The target is a bacterial N-acetyltransferase domain-containing protein.

Target sequence: MTFWTAWDGDALLGCGALKSLGADHGEIKSMRTARAHLRKGVPQAVLTVLLNEAERRGYARINLETGSSPAFLPAHALYARNGFARCGPFGDYLPNAFSVFMSKALPVRPAW

Starting nanobody binder, numbered sequentially along its chain: QVQLVESGGGLVQAGGSLRLSCAASGSDVGINNSGWYRQAPGKQRELVAAIFIYGILIYADSVKGRFTLSRDNAKNTVYLQMNSLKPEDTAVYYCNVTATYEYWGQGTQVTVSS

Computed backbone of the complex, before any changes:
């Protein structure tokens, strides 16, 4: 599992991680933004890094789990505009009322 | 037309430092979305450090605290200060700038001897 962190100087703004689920599958994990409503670009910047890395690894699909409450509506919108769609549970996840699962197919790319 | 000119690579002993530079030239390209990738022999190219809109800095966890990305907008140049270098940092380092199009430098070799 690989981590990237986002910063303003020495202040940690957020993070995200990419985990392998198999040869061509990945999961975005540990997407967190500190009280970074003051830094509007942080979640998008981290997500862009994770998606670019997933493509470079040759993943055909990338999945995530996020919260279901109204507080997560901005996260759902972020993922949707980046091409994620709702899906069922994946990997070892079970359905539950507090989780939303999303998935994105990735373009097939030559190795680089 | 944008051109990226990378410099600062070379051979250095473990524990040493290098400073990479990437000067962007050409009409309208800025360096607001820029960074450094590296590719070690037999490995995939990986992001080392990037700067995004609003000045957000992204680091791979493996280099945070040792590498510092900075920019000089007046010179249209992005820098990577690499301290406490390890043999594992040996790679070709590529500058990347994203504007209307994505641009890549030709790469500069960094070799860290044990």
């Amino acid at each position: 599992m690989t981590f990237w962190t986002a910063w303003d100087g020495d202040a940690l703004l957020g993070c995200g991680a990419l985990k392998s689920l198999g040869a061509d599958h990945g999961e975005i994990k540990s997407m967190r933004t500190a009280r970074a409503h003051l830094r509007k670009g942080v979640p998008q910047a981290v997500l862009t890094v994770l998606l670019n890395e997933a493509e470079r690894r040759g993943y055909a699909r990338i999945n995530l789990e996020t919260g279901s409450s109204p507080a997560f509506l901005p996260a759902h919108a972020l993922y949707a505009r980046n091409g994620f769609a709702r899906c069922g549970p994946f990997g070892d996840y079970l359905p539950n009322a507090f989780s939303v699962f999303m998935s994105k197919a990735l373009p097939v790319r030559p190795a680089w | 037309q944008v051109q990226l000119v990378e410099s600062g690579g070379g051979l250095v002993q473990a524990g040493g430092s290098l400073r990479l530079s990437c000067a962007a030239s050409g009409s309208d390209v800025g360096i607001n979305n820029s960074g450094w990738y590296r590719q070690a022999p037999g490995k995939q190219r990986e992001l080392v450090a990037a700067i995004f809109i609003y000045g957000i800095l992204i680091y791979a966890d493996s280099v945070k605290g040792r590498f510092t990305l900075s920019r000089d907008n007046a010179k249209n140049t992005v820098y990577l200060q690499m301290n406490s270098l390890k043999p594992e940092d040996t790679a070709v380092y590529y500058c990347n700038v994203t504007a209307t199009y994505e641009y890549w430098g030709q790469g500069t070799q960094v070799t860290v001897s044990s």

All structures and shifts in binding described here are computational predictions, not measurements.

The first round combines F52W, L57I and Y59S in the binder's CDR2 and is predicted to be severely damaging. In the starting design, Phe52 rests against Ala45, Thr48 and Val49 of a target helix. Binder Leu57 and Tyr59 form backbone hydrogen bonds with Trp7 and Thr5 of a target strand, respectively, and both lean on Trp7. The variant cannot be placed reliably, so no single change can be blamed, and the starting design remains the template.

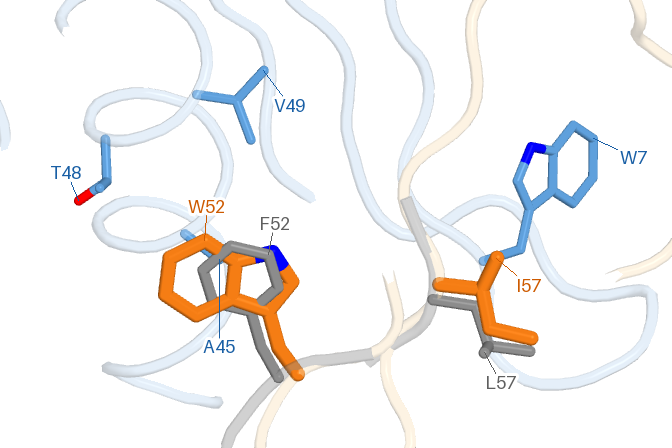
F52W and L57I near target Trp7, Ala45, Thr48 and Val49, with old side chains in gray, new ones in orange and target residues in blue. The close-ups each come from a single predicted structure, whose polar contacts are dashed; the discussion ignores those that don't recur across predictions.

Round 2 tests L57P alone, and the prediction is damaging. The variant has no dependable docked position. Proline lacks an amide hydrogen and constrains the backbone, so it probably disrupts the strand pairing that Leu57 makes with target Trp7.

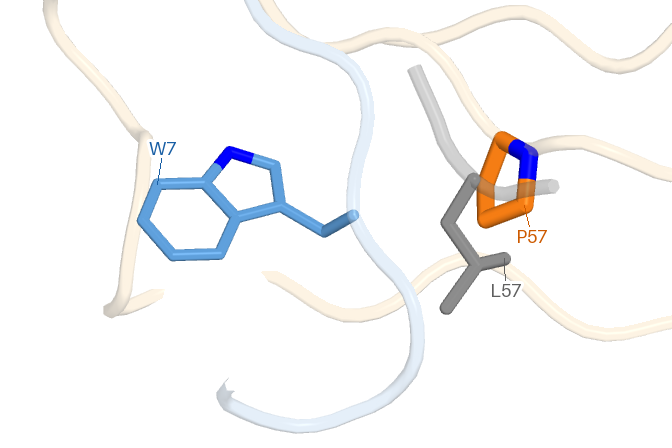
L57P beside target Trp7.

Y101R, in round 3, is predicted to be tolerated, with no appreciable effect. Neither tyrosine nor arginine at this CDR3 position touches the target consistently, which fits the neutral result. The template is unchanged.

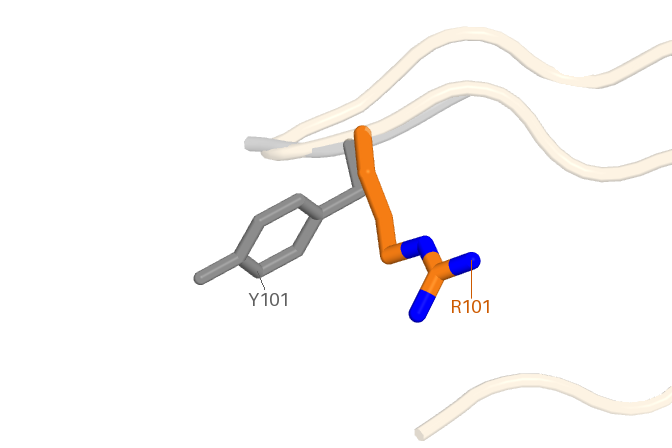
Y101R, with no target residue close enough to be drawn.

Round 4 makes Y54S in CDR2, which is predicted to be advantageous. Tyr54 forms a backbone hydrogen bond with target Arg39, whereas serine makes no lasting contact. Elsewhere, the binder's framework Leu47 gains a backbone hydrogen bond to target Trp4, and its Ile56 loses contact with target Gly41. Removing the bulky ring may let the binder settle better against the strand, although the contacts do not establish this. The variant becomes the template.

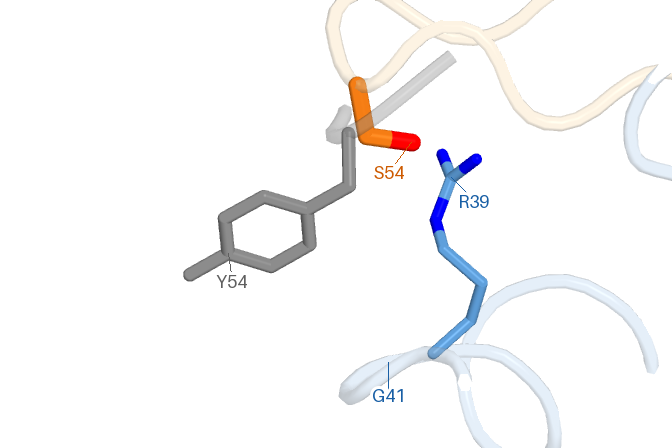
Y54S near target Arg39 and Gly41.

In round 5, F52L, L57W and E102D together are predicted to be tolerated, leaving binding about level. Leu52 only grazes target Ala45, and Trp57 keeps the backbone bond to target Trp7 without the side-chain packing. In CDR3, Asp102 loses the salt bridges that Glu102 makes with target Arg56 and Arg109. Binder Leu47 and Ile56 exchange some contacts, and new backbone hydrogen bonds, from Leu47 to target Glu53 and from Tyr59 to target Thr5, may offset the losses. The changes are not retained.

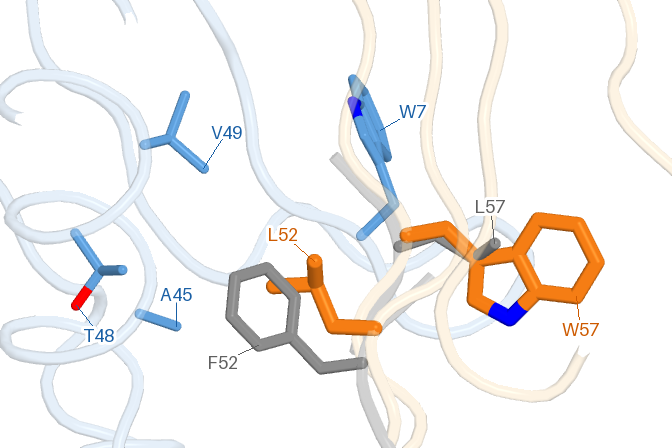
L57W and F52L near target Trp7, Ala45, Thr48 and Val49.

Round 6 alters CDR3 with T98E, Y101R and E102S, a set predicted to be advantageous. Ser102 gives up the salt bridges to target Arg56 and Arg109, but Glu98 forms one with Arg56, where Thr98 had no stable contact. Arg101 stays clear of the target, and binder Ile58 adds contact with target Val46. Position 98 may present a negative charge to this helical arginine better than position 102 does, though the round does not isolate that effect. All three changes enter the template.

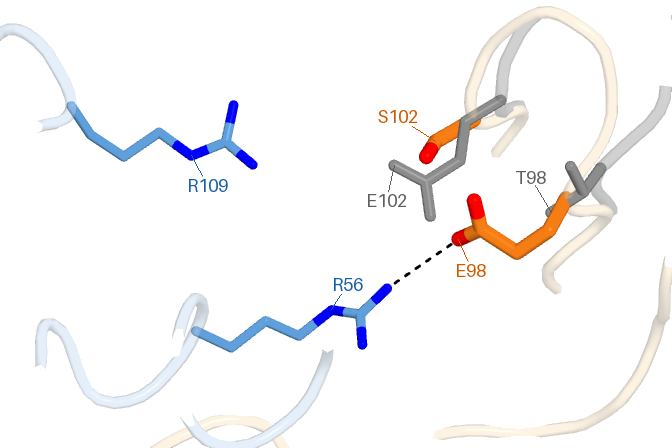
E102S and T98E near target Arg56 and Arg109.

For round 7, I31L, I53P and E98A, the predicted effect is damaging. Position 31 in CDR1 and position 53 in CDR2 have no regular target contact before or after. Ala98 cannot form the salt bridge, and binder Trp104 also comes away from target Arg56. Binder Ile58 loses target Val46 while Ile56 gains target Leu13. The weakened hold on Arg56 is the likeliest cause.

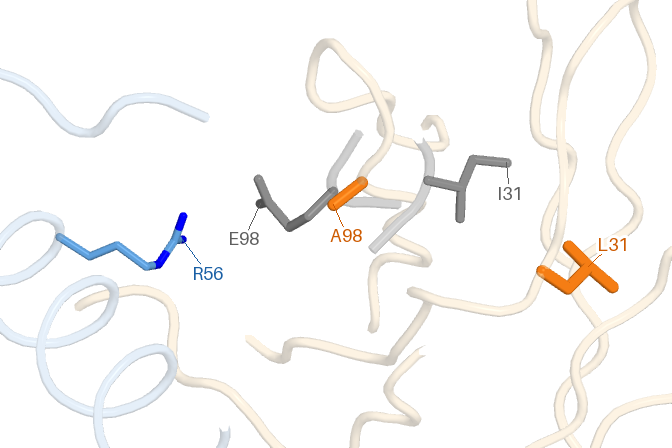
E98A and I31L, with target Arg56.

Round 8 introduces L57Q, I58N and Y59N and is predicted to be highly damaging. In the template, Ile58 lies between the target strand (Trp4, Ala6) and helix (Val46, Val49), while its neighbors on either side contact target Trp7. The variant yields no trustworthy complex. Polar amides are plausibly a poor match for this largely nonpolar surface, even though their backbones could still pair with the strand.

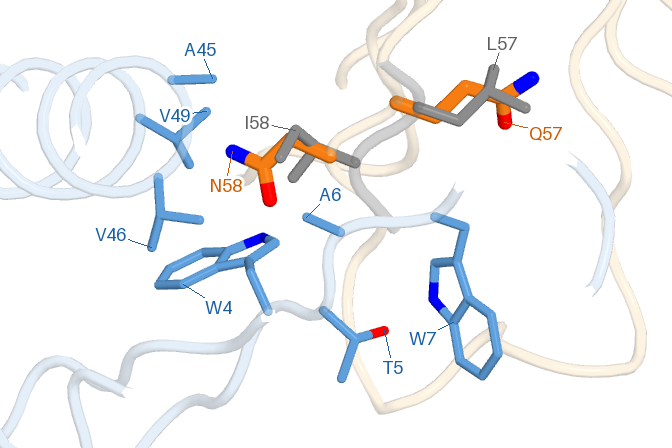
I58N and L57Q laid onto the earlier design's pose, near target Trp4, Ala6, Trp7, Val46 and Val49.

The round 9 changes, F52Y, I56F and L57F, are predicted to be strongly damaging. Tyr52 keeps only Ala45 of its partners on the target helix. Phe56 retains the isoleucine's contacts with target Gly41, Val42 and Ala45 and extends to Ala6 and Leu13, while Phe57 holds target Trp7 through the backbone alone. Binder Glu98 loses its salt bridge, suggesting that the larger rings shift the binder. Broader contact at one position does not ensure a better interface.

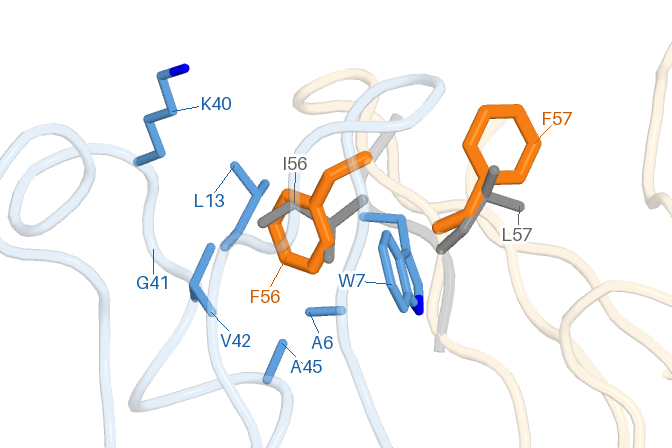
I56F and L57F near target Ala6, Trp7, Leu13, Gly41, Val42 and Ala45.

Round 10 brings together G55N, L57Q and Y59W, with a very damaging predicted result. Asn55 brushes target Trp7 much as glycine does, and Trp59 preserves the tyrosine's contacts. Gln57 keeps its backbone bond but no longer rests against Trp7. Binder Ile56 gains target Leu13, but Phe52 loses target Thr48 and Glu98 loses its salt bridge. Intact strand pairing therefore appears insufficient when the helix contacts loosen.

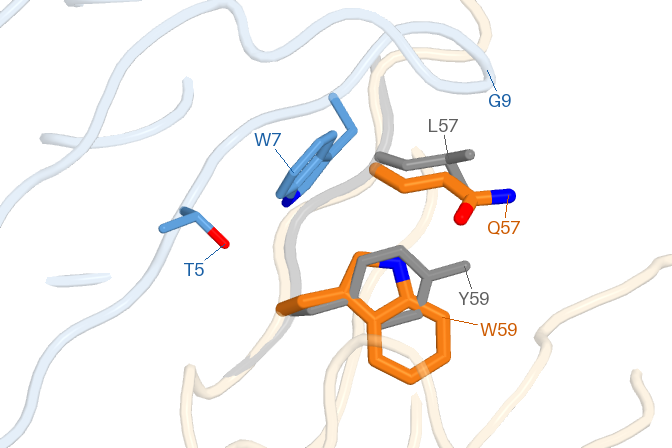
Y59W and L57Q near target Thr5, Trp7 and Gly9.

F52Y on its own, in round 11, is predicted to be severely damaging. Tyrosine retains target Val49 but loses Ala45 and Thr48, and binder Ile58 slips away from target Val46. The only addition is a hydroxyl group, so this spot on the helix seems to have little tolerance for extra length or polarity at the ring tip. This change could account for much of the loss in round 9.

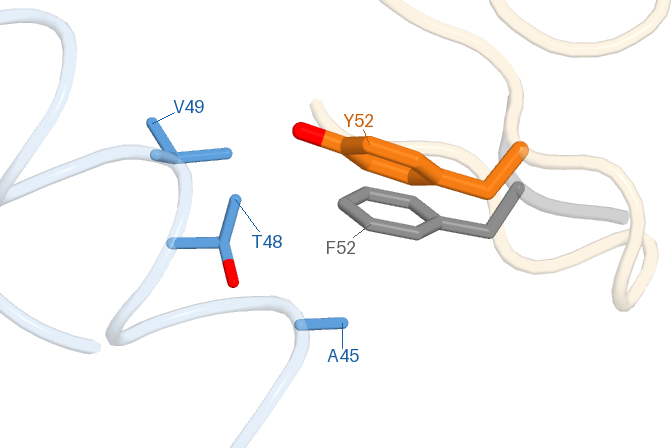
F52Y against target Ala45, Thr48 and Val49.

Round 12 makes I56P, for which the forecast is damaging. Of the isoleucine's target partners, Gly41, Val42 and Ala45, proline reaches only Val42, and binder Ile58 again loses target Val46. The compact ring probably fills the space at the start of the helix less well, and it may also strain the adjacent strand pairing.

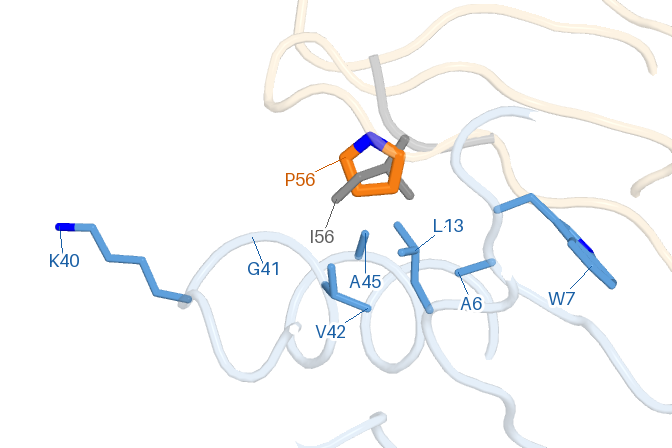
I56P near target Leu13, Gly41, Val42 and Ala45.

In round 13, D28E, S54N and E98T are predicted to be damaging. Position 28 in CDR1 stays out of contact, and Asn54 makes only glancing contact with target Lys40 and Gly41. Returning to Thr98 removes the salt bridge to target Arg56, now without Glu102 to supply one. As in round 7, binder Trp104 loses Arg56 and Ile58 loses target Val46. The repeated pattern points to Glu98, although neither round changes it alone.

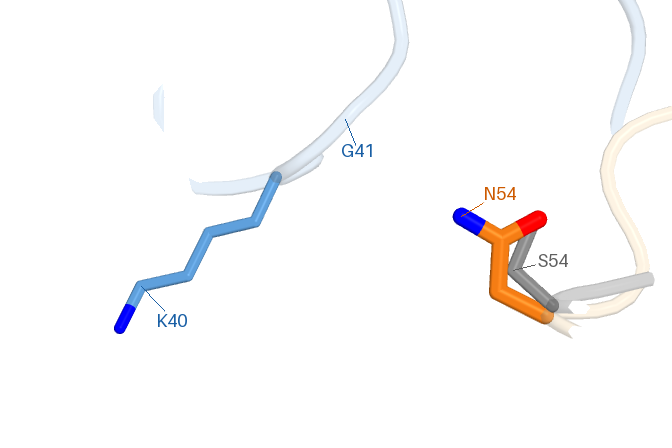
S54N near target Lys40 and Gly41.

Round 14 tests I56K, which is predicted to be highly damaging. No convincing bound arrangement emerges. Lysine would bring a charge into the nonpolar site that isoleucine occupies beside target Val42 and Ala45, and the cost of shedding water there is a likely explanation.

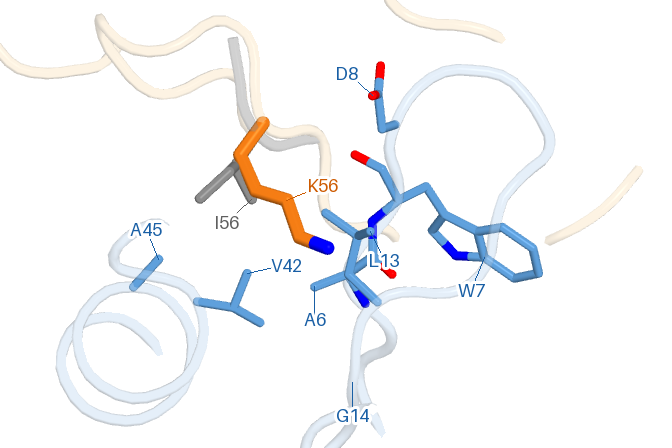
I56K laid onto the earlier design's pose, near target Ala6, Leu13, Val42 and Ala45.

The prediction for I56G, in round 15, is also strongly damaging, and the binder's position is again uncertain. Glycine removes the side chain that meets target Gly41, Val42 and Ala45 and makes the backbone more flexible. Taken with proline and lysine, it suggests that position 56 needs a hydrophobic side chain of sufficient size.

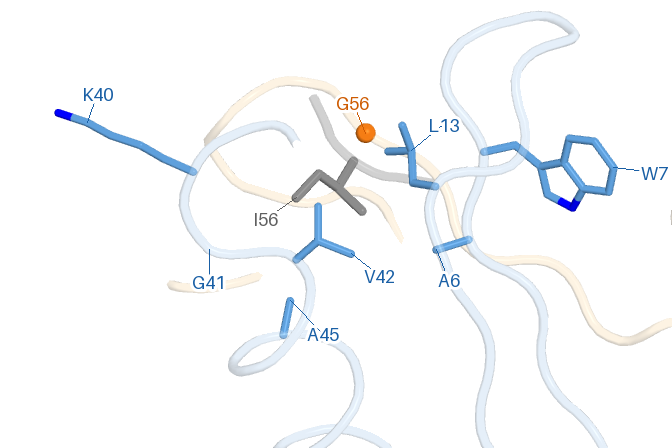
I56G near target Leu13, Gly41, Val42 and Ala45.

Round 16 combines L57F, I58M and Y59T, and the set is predicted to be very damaging. Phe57 adds contact with target Gly9 and Met58 with target Thr5, while Thr59 trades packing against target Trp7 for another hydrogen bond to Thr5. The backbone pairing survives. However, binder Ile56 moves from target Val42 to Leu13, and Glu98 loses its salt bridge. The gains along the strand apparently fail to compensate for the losses at Trp7 and the helix.

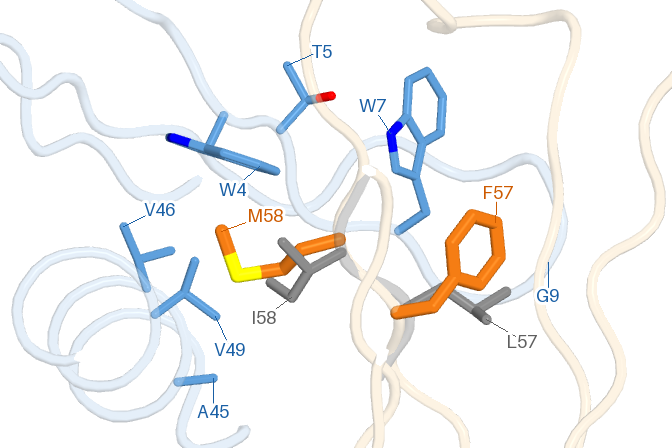
I58M and L57F near target Trp4, Thr5, Trp7, Gly9, Val46 and Val49.

With F52L, I56T and I58Y, round 17 is predicted to be severely damaging. All three original residues contact the target helix, and the variant cannot be docked with any certainty. Because Leu52 is part of a tolerated set in round 5, the more polar Thr56 and bulkier Tyr58 are the stronger suspects, but their effects cannot be separated.

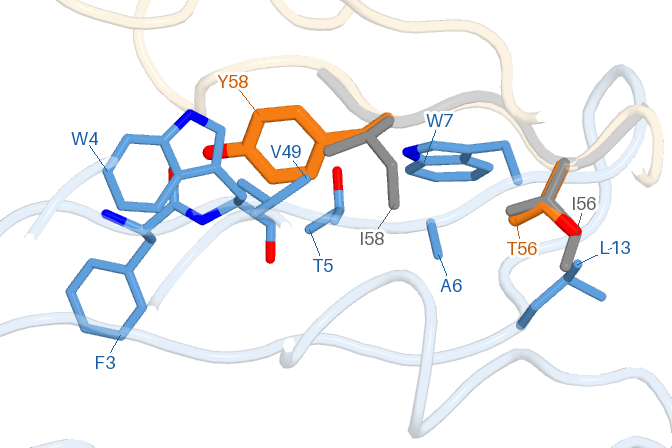
I58Y and I56T laid onto the earlier design's pose, near target Trp4, Ala6, Leu13 and Val49.

Round 18 introduces I31T and N33L in CDR1 and I53P in CDR2, and is predicted to be advantageous. Positions 31 and 53 remain out of contact. Leu33 lightly touches Thr48 and Asn52 on the target helix, where the asparagine it replaces had no consistent partner, and binder Ile58 loses target Val46. These small differences do not explain the gain, which might instead reflect loop shape. Pro53 also appears in round 7, making it a less likely cause of that loss. All three changes join the template.

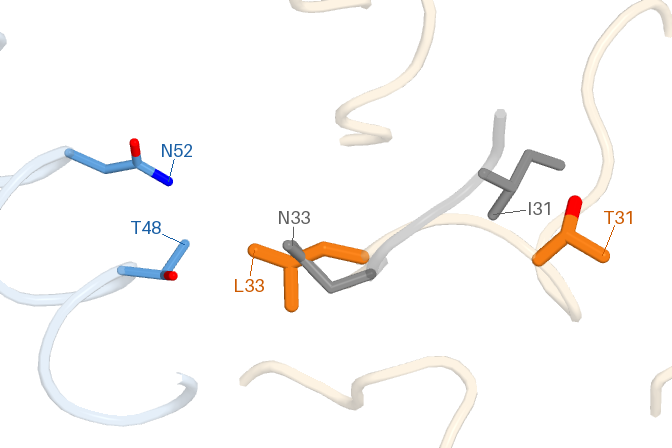
N33L and I31T, with target Thr48 and Asn52.

In round 19, F52Y, I56V and N96F are predicted to be strongly damaging. Tyr52 forms a hydrogen bond to the backbone of target Ala45 and contacts Ala45 and Val49, but loses Thr48. The shorter Val56 keeps target Leu13 while losing Val42 and Ala45. In CDR3, Phe96 lacks the asparagine's faint contact with target Arg56, and binder Leu57 no longer packs against target Trp7. The new hydrogen bond seems unable to make up for the lost packing, and the template stands.

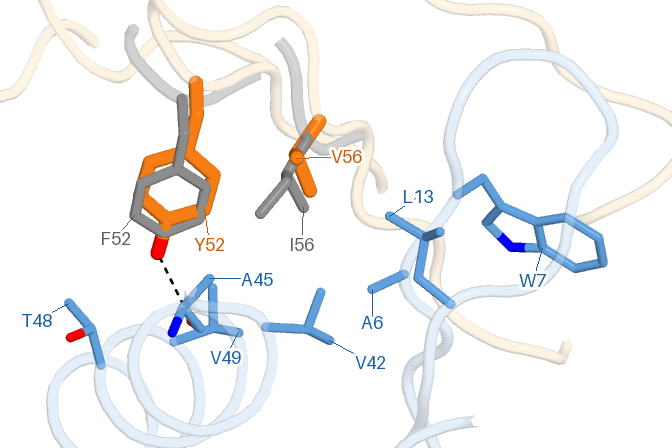
I56V and F52Y near target Leu13, Val42, Ala45, Thr48 and Val49.

The best design overall is the round 18 template, carrying I31T, N33L, I53P, Y54S, T98E, Y101R and E102S. It is predicted to bind far better than the starting design, and its interface is modelled with confidence.

Final sequence: QVQLVESGGGLVQAGGSLRLSCAASGSDVGTNLSGWYRQAPGKQRELVAAIFPSGILIYADSVKGRFTLSRDNAKNTVYLQMNSLKPEDTAVYYCNVEATRSYWGQGTQVTVSS

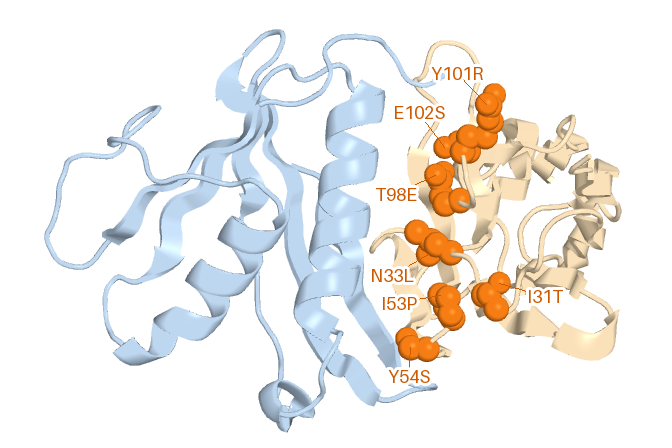
The final complex, with the target in pale blue, the binder in pale orange and side chains that differ from the start as orange spheres.

For this target, the predictions favor a binder that pairs with the strand and fits closely against the neighboring helix. Binder Leu57, Tyr59 and Asp61 make backbone hydrogen bonds with target Trp7, Thr5 and Phe3, respectively, while Leu57, Tyr59 and Lys64 gather around Trp7. The hydrophobic center is best served by Phe52 against target Ala45, Thr48 and Val49, Ile56 against target Leu13, Val42 and Ala45, and Ile58 against target Trp4, Ala6 and Val49, with support from framework Leu47. Farther along the helix, the predictions favor glutamate at binder position 98 to pair with target Arg56, which binder Tyr37 and Trp104 also contact. At position 54, a small serine is preferred to tyrosine.

The clearest predicted liabilities are tyrosine at binder position 52, lysine, glycine or proline at 56, and proline at 57. Combinations that remove Glu98 or replace Ile58 or Tyr59 also fare poorly. Every predicted gain leaves the central CDR2 residues intact and comes from changes around them.